A binder at this site has to reconcile two kinds of chemistry. The target, a nuclear transport factor 2 family protein from Nocardiopsaceae, presents a helix rich in charged side chains next to strands bearing aromatic and aliphatic ones. Covering nonpolar surface generally pays, but any charged group that loses its water along the way needs a new polar partner.

Target sequence: MTVEKEAGPRLDVDTLRHAVEDRDSEAMLSLFTEDAEYELINRNAPPGSPHALHGREEIGAAVRDVFSRDMTHELVSVVIEEDHAAYEELCTYPDGSRVLAIAMLDLTDGRIASCRTIEAWDE

Starting nanobody (VHH): QVQLQESGGGLVQPGGSLRLSCAASGRTLSTYTASWFRQAPGKEREFVAVALSSTGDTFYADSVQGRFTVSRDDAKNTVYLQMNSLKPEDTAVYYCAIWRGWSSPDYQEYWGQGTQVTVSS

A model of the two together, with the target as the first chain:
Amino acid sequence: MTVEKEAGPRLDVDTLRHAVEDRDSEAMLSLFTEDAEYELINRNAPPGSPHALHGREEIGAAVRDVFSRDMTHELVSVVIEEDHAAYEELCTYPDGSRVLAIAMLDLTDGRIASCRTIEAWDE
Amino acid sequence: QVQLQESGGGLVQPGGSLRLSCAASGRTLSTYTASWFRQAPGKEREFVAVALSSTGDTFYADSVQGRFTVSRDDAKNTVYLQMNSLKPEDTAVYYCAIWRGWSSPDYQEYWGQGTQVTVSS
């Protein structure tokens, strides 16, 4: 016997776009669950040893640091599934250097319970 | 080489105060964000406070908001954590960390070895 799960709230994409593109740290943090897990994987943090943040408060420290920088953020694309989402973000520093990130999200009641980001950047 | 050395920990009664220091060598702190973390035995590391390098703004975990204050003295290359109204739940090893360039190719992160704080009646 299979129990069908009722559809829950979806990721609030309007808030995500605002948070990312207007560098609104409070709006961004409102999208995470209190005990959310975050991983960053890049050239300096491989899959076997990612940069990890535990809980919304630690995630908030990193988000506030990034959003305080003089750079632009563009939410390039978003894909929404029932309990998952993914988004692509392009960040540009004043010297023209860019960071392209893809974030894979697990959602609980429309809020981010885990986020794994893979990024590449200009040299 | 970058080294961070915490000091100022110890045994204190509930309601008391301590001031932790984190002295840096090998790097000038002014371009780094400074954070304090803590870890009690058998528990995961927990964020405590951060002082942003870019704006000087400070942020705190909800559990310590209003009781703890992070500050920095760039002339002494030192970060401080003033802890007031201490509770037994604040008992942990406290670590300072400095970092910059989160989510960038130039990410750098350095950790101290920790200082024990024990709050006990």

Every structure and outcome here was predicted computationally, and none has been tested experimentally. Numbering runs sequentially along each chain, without an antibody scheme. Each variant was made from the best design up to that point, which I call the template, and was compared with it.

T33K replaced the binder's Thr33 in CDR1, which hydrogen-bonded to Asp65 on the target helix. It was computed to be strongly unfavorable, and the nanobody could no longer be placed with confidence. Lysine near aspartate suggests a salt bridge, but this side chain was probably too long for the space against the helix.

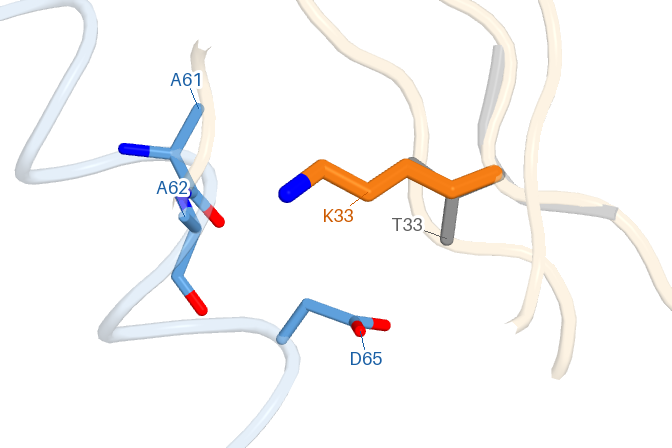
T33K laid onto the template's pose near target Ala61, Ala62 and Asp65, with the old side chain in gray, the new one in orange and target residues in blue. Dashes in these pictures mark polar contacts in a single prediction; the text follows the consensus of the predictions, so the two can differ.

W102T changed the CDR3 tryptophan that lay against target Tyr38, Leu40, His51, Leu53, Ala62 and Val66 and made a backbone hydrogen bond to Arg69. The variant came out far behind in the prediction, with no reliable binding mode. The indole had spanned strands and helix, a gap that threonine was presumably much too small to fill.

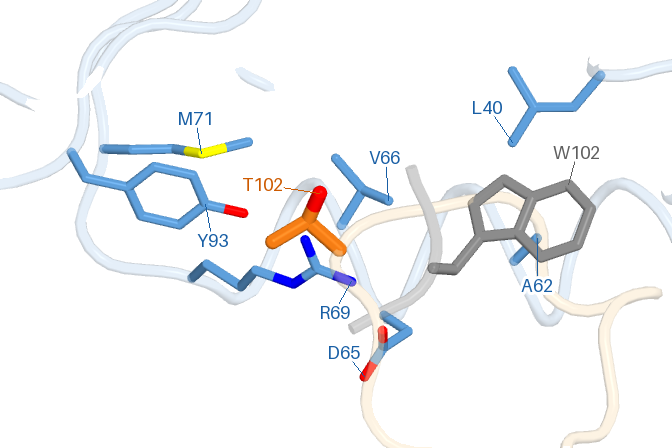
W102T superimposed on the template's pose, with target Leu40, Ala62, Val66 and Arg69.

Next door in CDR3, S103I replaced a serine that hydrogen-bonded to target Glu119. It underperformed badly in silico and yielded no trustworthy complex. A bulky, branched hydrocarbon may have crowded the loop while offering the carboxylate nothing.

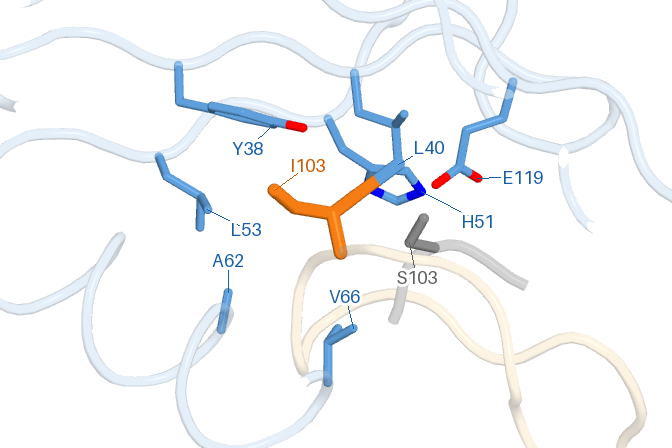
S103I shown with target Leu40, Val66 and Glu119.

S103G+Q108E removed that same serine side chain and also changed CDR3 Gln108, which had no lasting contact with the target. The pair was computed to be favorable and became the template. Gly103 only grazed target Leu40, Val99, Glu119 and Trp121, and Glu108 found no steady partner. The hydrogen bond to Glu119 was evidently dispensable, but these contacts did not explain the gain or show which mutation produced it.

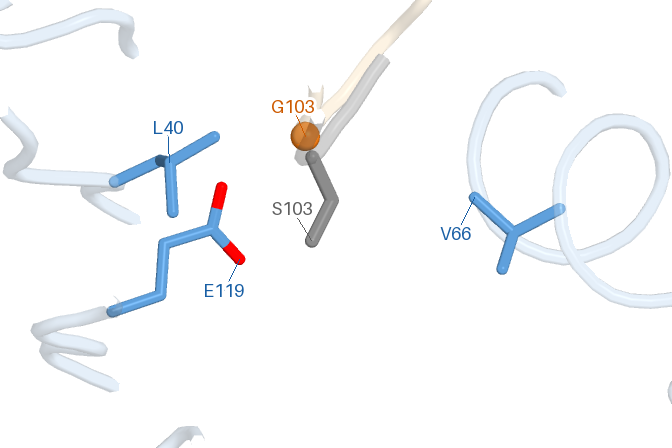
S103G beside target Leu40, Val66 and Glu119.

Y107Q exchanged the CDR3 tyrosine resting on target His51 for an amide. In the prediction it came out far behind. Gln107 still touched His51 and even hydrogen-bonded to it, while the binder's Phe47 gained contact with target Ala61. A broad aromatic face likely suited the histidine better than a flexible polar group did, even with the added bond.

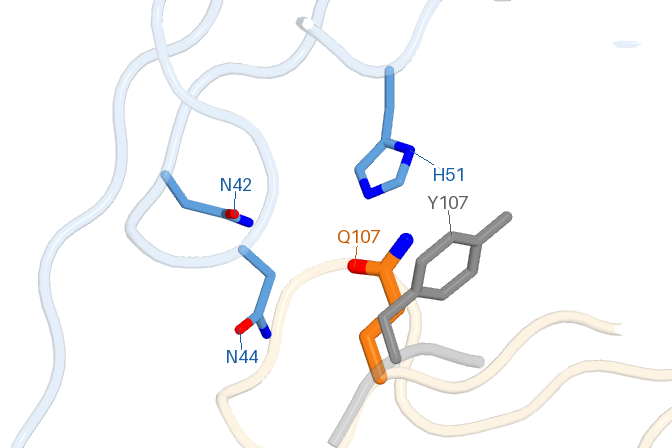
Y107Q with target Asn42, Asn44 and His51.

T33S+G103S altered two binder residues with only light contacts in the template, Thr33 at target Asp65 and Gly103 around target Glu119. The computed effect was about neutral, so the template was kept. Ser103 recovered its hydrogen bond to Glu119, Ser33 had no persistent contact, and the binder's Leu52 came away from Asp65. Either the changes offset each other or neither mattered much.

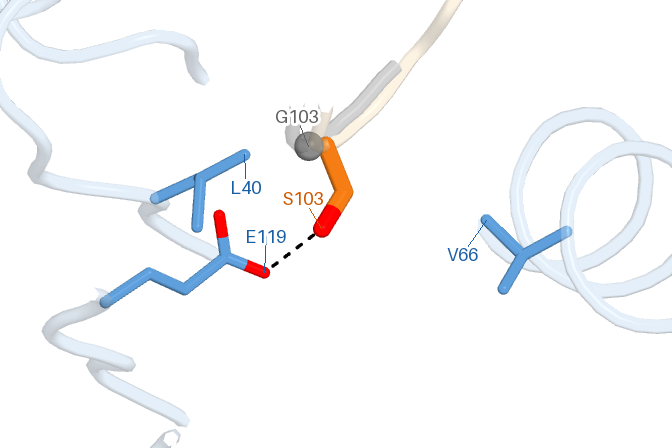
The G103S mutation of this pair, near target Leu40, Val66 and Glu119.

G103S+S104G swapped the order of two CDR3 residues. Both had brushed target Glu119 and Trp121, with Ser104 also reaching Asn44. This variant underperformed by a wide margin in silico. Both new residues hydrogen-bonded to Glu119, Gly104 through its backbone, but the backbone bonds from binder Trp102 to target Arg69 and from binder Pro105 to target Asn44 disappeared. Since serine had been tolerated at 103, I suspect that Gly104 let the loop rearrange, though it was never tested alone.

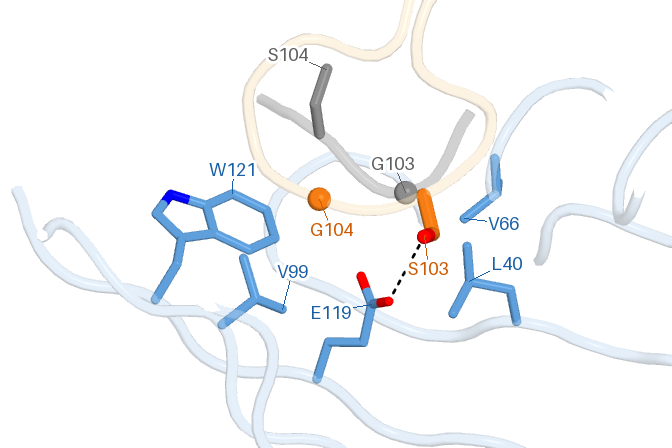
G103S+S104G with target Leu40, Glu119 and Trp121.

W99H shrank the binder's Trp99, a CDR3 residue covering Ala61, Ala62 and Asp65 of the target helix. It was computed to be highly unfavorable, leaving the nanobody's position uncertain. The smaller, more polar imidazole probably could not cover the flat patch formed by the alanines.

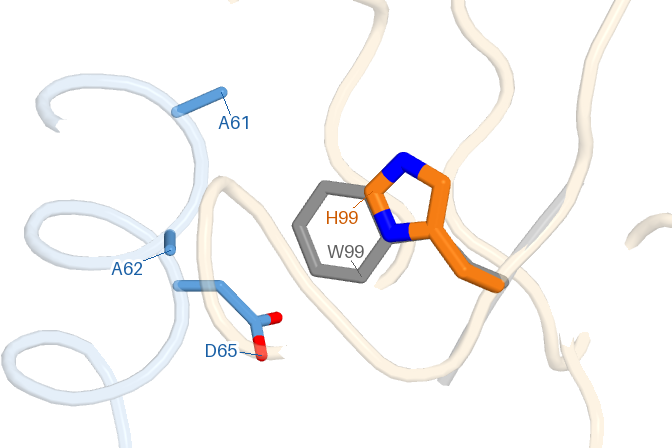
W99H overlaid on the template's pose at target Ala61, Ala62 and Asp65.

In CDR2, V50T put a hydroxyl in place of one methyl of a valine that sat on target Ala61. The variant came out behind in the prediction. Thr50 kept that contact with nearly the same shape, so the likely cost was burying a polar group against a methyl that cannot hydrogen-bond.

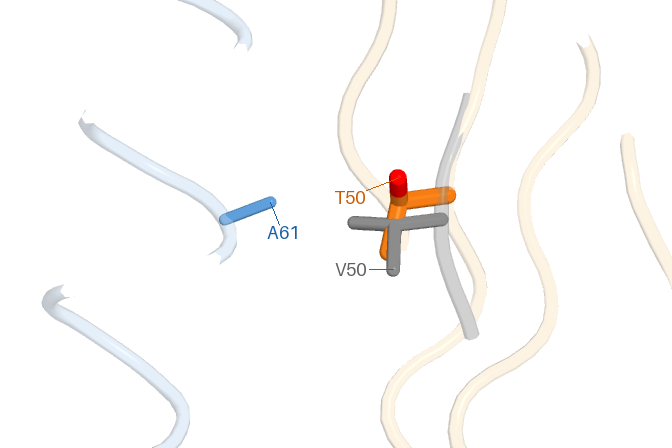
V50T facing target Ala61.

T33N changed the CDR1 threonine, which in this template only skimmed target Asp65. It outperformed the template in silico and was carried forward. Asn33 hydrogen-bonded to Asp65, and the backbone of binder Trp102 gained a bond to the same residue. The amide seems to have put a donor at a suitable distance, reaching farther than serine or threonine without the length of lysine.

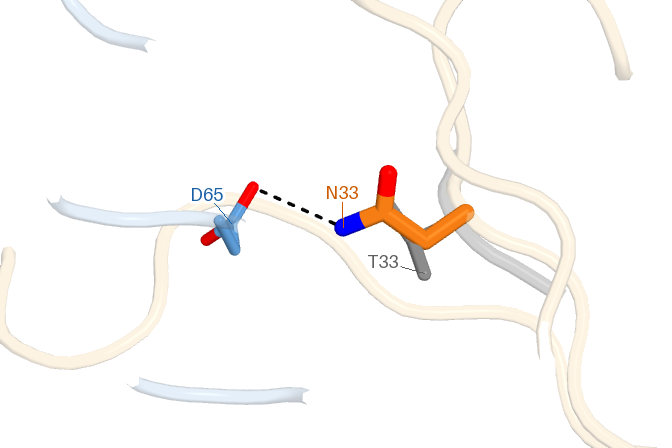
T33N next to target Asp65.

G103S was then made alone, replacing a glycine whose backbone now hydrogen-bonded to target Trp121. It came out roughly level in the prediction, and glycine stayed. Ser103 bonded to target Glu119 instead, apparently an even trade. This hinted that Q108E had contributed to the earlier paired gain, although the template had changed in between.

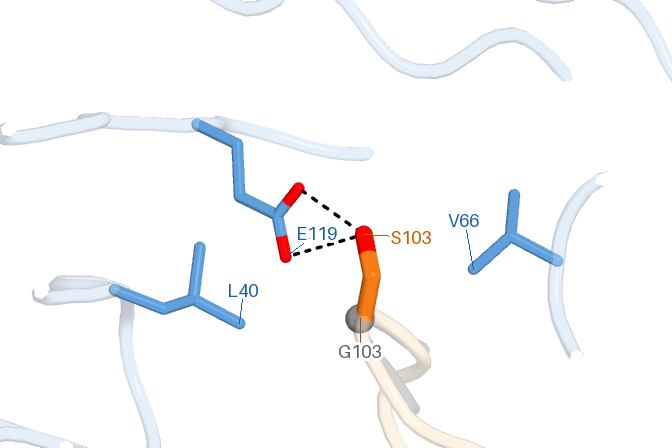
G103S on its own, with target Leu40, Val66 and Glu119.

G101Q added a side chain to a CDR3 glycine in glancing contact with target Asp65 and Arg69. In silico it made little difference, and it was not retained. Gln101 leaned on Arg69 and made a backbone hydrogen bond to Asp65. There was apparently room here, but the contacts may only have repaid the cost of ordering a flexible side chain.

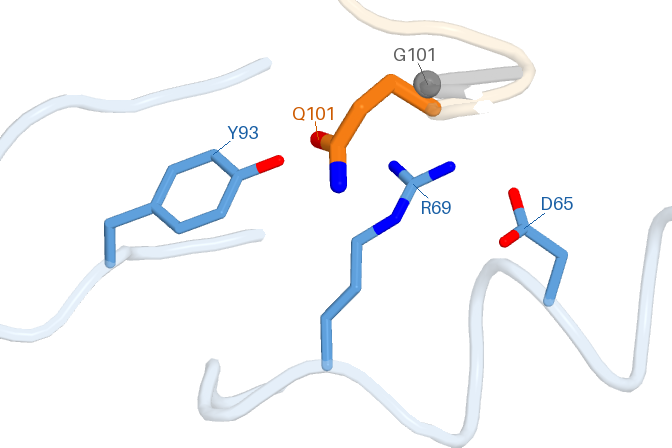
G101Q among target Asp65, Arg69 and Tyr93.

W102D+Y107P replaced both the binder tryptophan lodged between the target's strands and helix and the tyrosine on target His51. The combination was computed to be severely unfavorable, and no dependable pose emerged. Aspartate would bring charge into a largely nonpolar pocket, and proline could distort the loop, so either might have been enough.

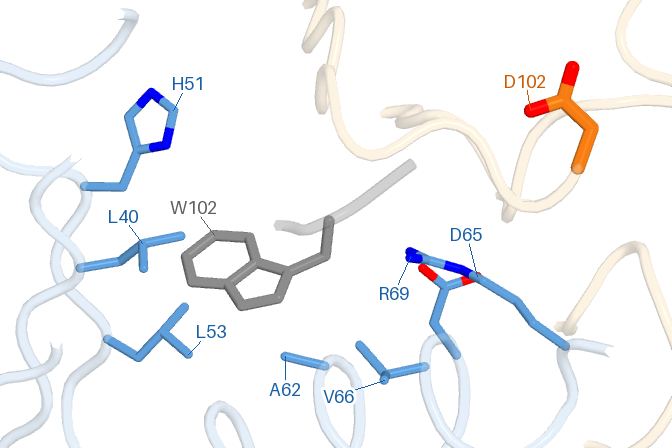
W102D placed on the template's pose, with target Leu40, His51, Leu53 and Val66.

G101T+W102M changed the glycine near target Asp65 and Arg69 together with that same tryptophan. The variant underperformed in silico. Thr101 made only faint contacts, while Met102 kept target Leu40, His51 and Leu53 and the backbone bond to Arg69, but lost Tyr38, Ala62, Val66 and the bond to Asp65. Methionine plausibly filled part of the pocket, which would explain a milder setback than with threonine at 102, though Thr101 may also have played a part.

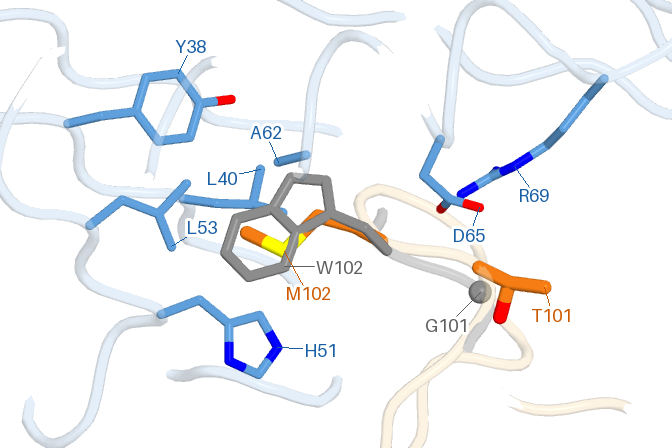
G101T+W102M with target Tyr38, Leu40, His51, Leu53 and Arg69.

W99Y put a different aromatic ring where binder Trp99 lay over target Ala61 and Asp65. The prediction left it far behind the template. Tyr99 touched only Asp65, binder Val50 also lost Ala61, and the backbone bond from binder Trp102 to Asp65 vanished, although framework Phe47 picked up Ala61. Taken with W99H, this suggested that the size and shape of the indole mattered more than aromaticity alone.

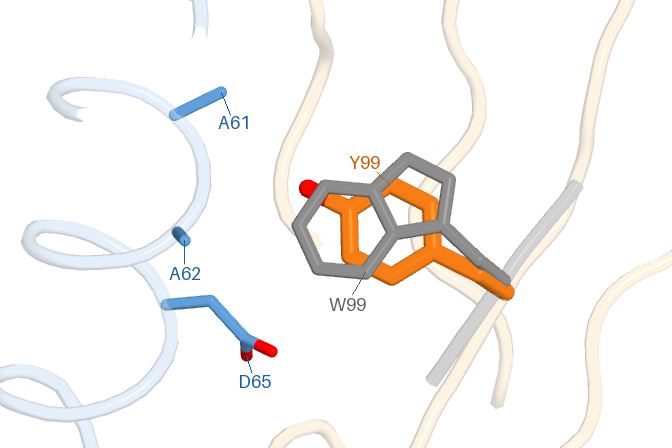
W99Y against target Ala61, Ala62 and Asp65.

S104Y enlarged a CDR3 serine that lightly touched target Asn44, Arg69, Tyr93 and Trp121. Computed to be very unfavorable, it gave no convincing docked arrangement. Light contacts need not mean free space, and the ring probably did not fit among those neighbors.

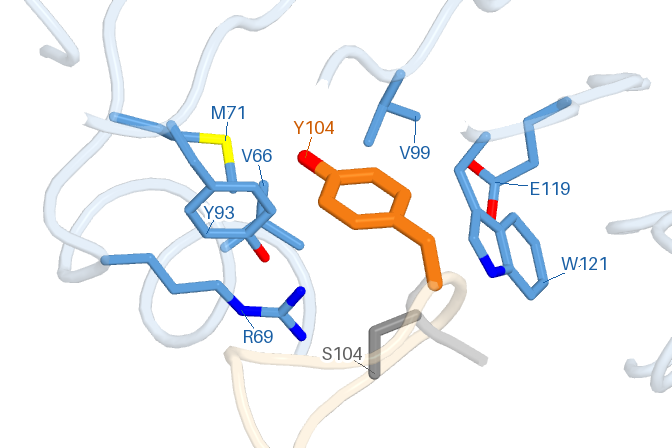
S104Y with target Arg69, Tyr93, Glu119 and Trp121.

G101H+Y107R replaced the binder glycine bordering target Asp65 and Arg69 and the tyrosine lying on target His51. It underperformed heavily in silico. His101 added no firm contact and Arg107 still lay on His51, but binder Val50 lost target Ala61 and binder Trp102 lost target Val66. One or both mutations may have shifted the seating of the nanobody on the helix.

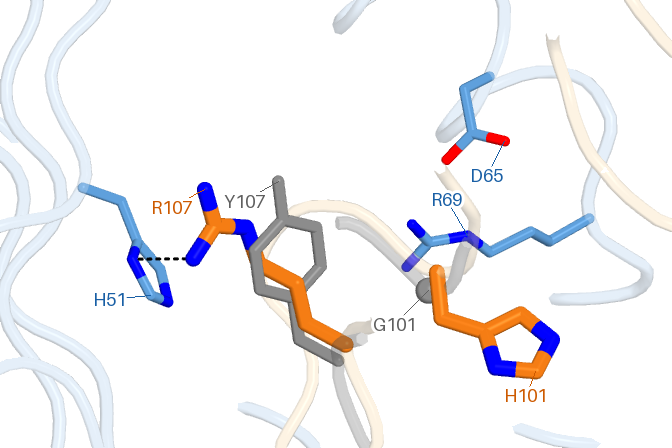
G101H+Y107R near target His51, Asp65 and Arg69.

W102H+Y107T substituted the two CDR3 aromatics that shared target His51. This pair came out far behind in the prediction. His102 touched and hydrogen-bonded to His51 and kept the backbone bond to target Arg69, but lost the rest of the pocket, while Thr107 merely grazed target Asn44. A new hydrogen bond apparently could not replace so much nonpolar contact.

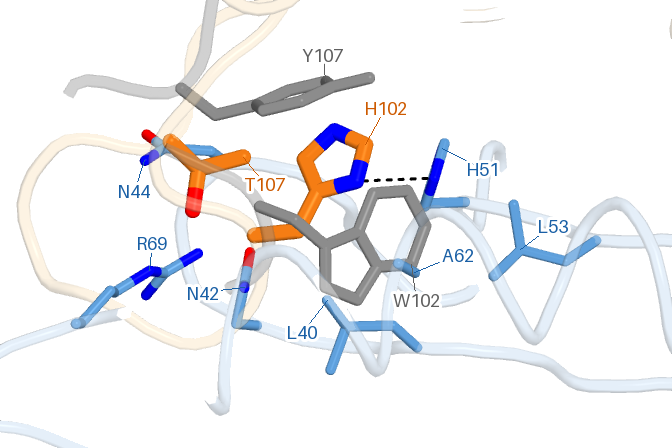
W102H+Y107T with target Leu40, Asn44, His51, Leu53 and Arg69.

The best design overall was T33N+S103G+Q108E. It came out far ahead of the starting nanobody in the prediction, with moderate confidence in its modelled interface.

Final sequence: QVQLQESGGGLVQPGGSLRLSCAASGRTLSTYNASWFRQAPGKEREFVAVALSSTGDTFYADSVQGRFTVSRDDAKNTVYLQMNSLKPEDTAVYYCAIWRGWGSPDYEEYWGQGTQVTVSS

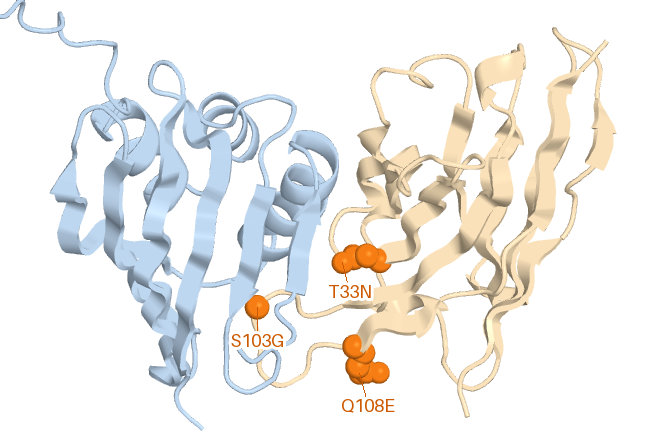
The whole final complex, with the target in pale blue, the binder in pale orange and the side chains that differ from the start as orange spheres.

For this target, the predictions favored three large aromatics in CDR3. Binder Trp102 filled the pocket formed by target Tyr38, Leu40, His51, Leu53, Ala62 and Val66, binder Trp99 covered the helix at Ala61 and Asp65, and binder Tyr107 lay on His51. Beside them, target Ala61 was better served by nonpolar valine than by threonine at binder position 50, and target Asp65 by a short neutral donor, asparagine, at position 33.

Elsewhere in CDR3, the predictions favored small residues: glycine or serine at 103 and serine at 104, next to Pro105, which met target Asn44 and Trp121. Position 101 accepted glutamine without benefit, and any contribution from Glu108 remained unexplained. The rest of the modelled interface was never varied, so its preferences are unknown. There, binder Phe37 and Phe47 lay on target Glu58, Leu52 and Phe59 on target Arg64, and Ser54 bonded to target Ser68, while binder Asp62 made a backbone bond to target Glu57 despite sitting near like charges.

The changes to avoid, by these predictions, were shrinking the three aromatics, placing lysine at 33 or bulk at 103 or 104, and giving up broad nonpolar contact for an extra hydrogen bond.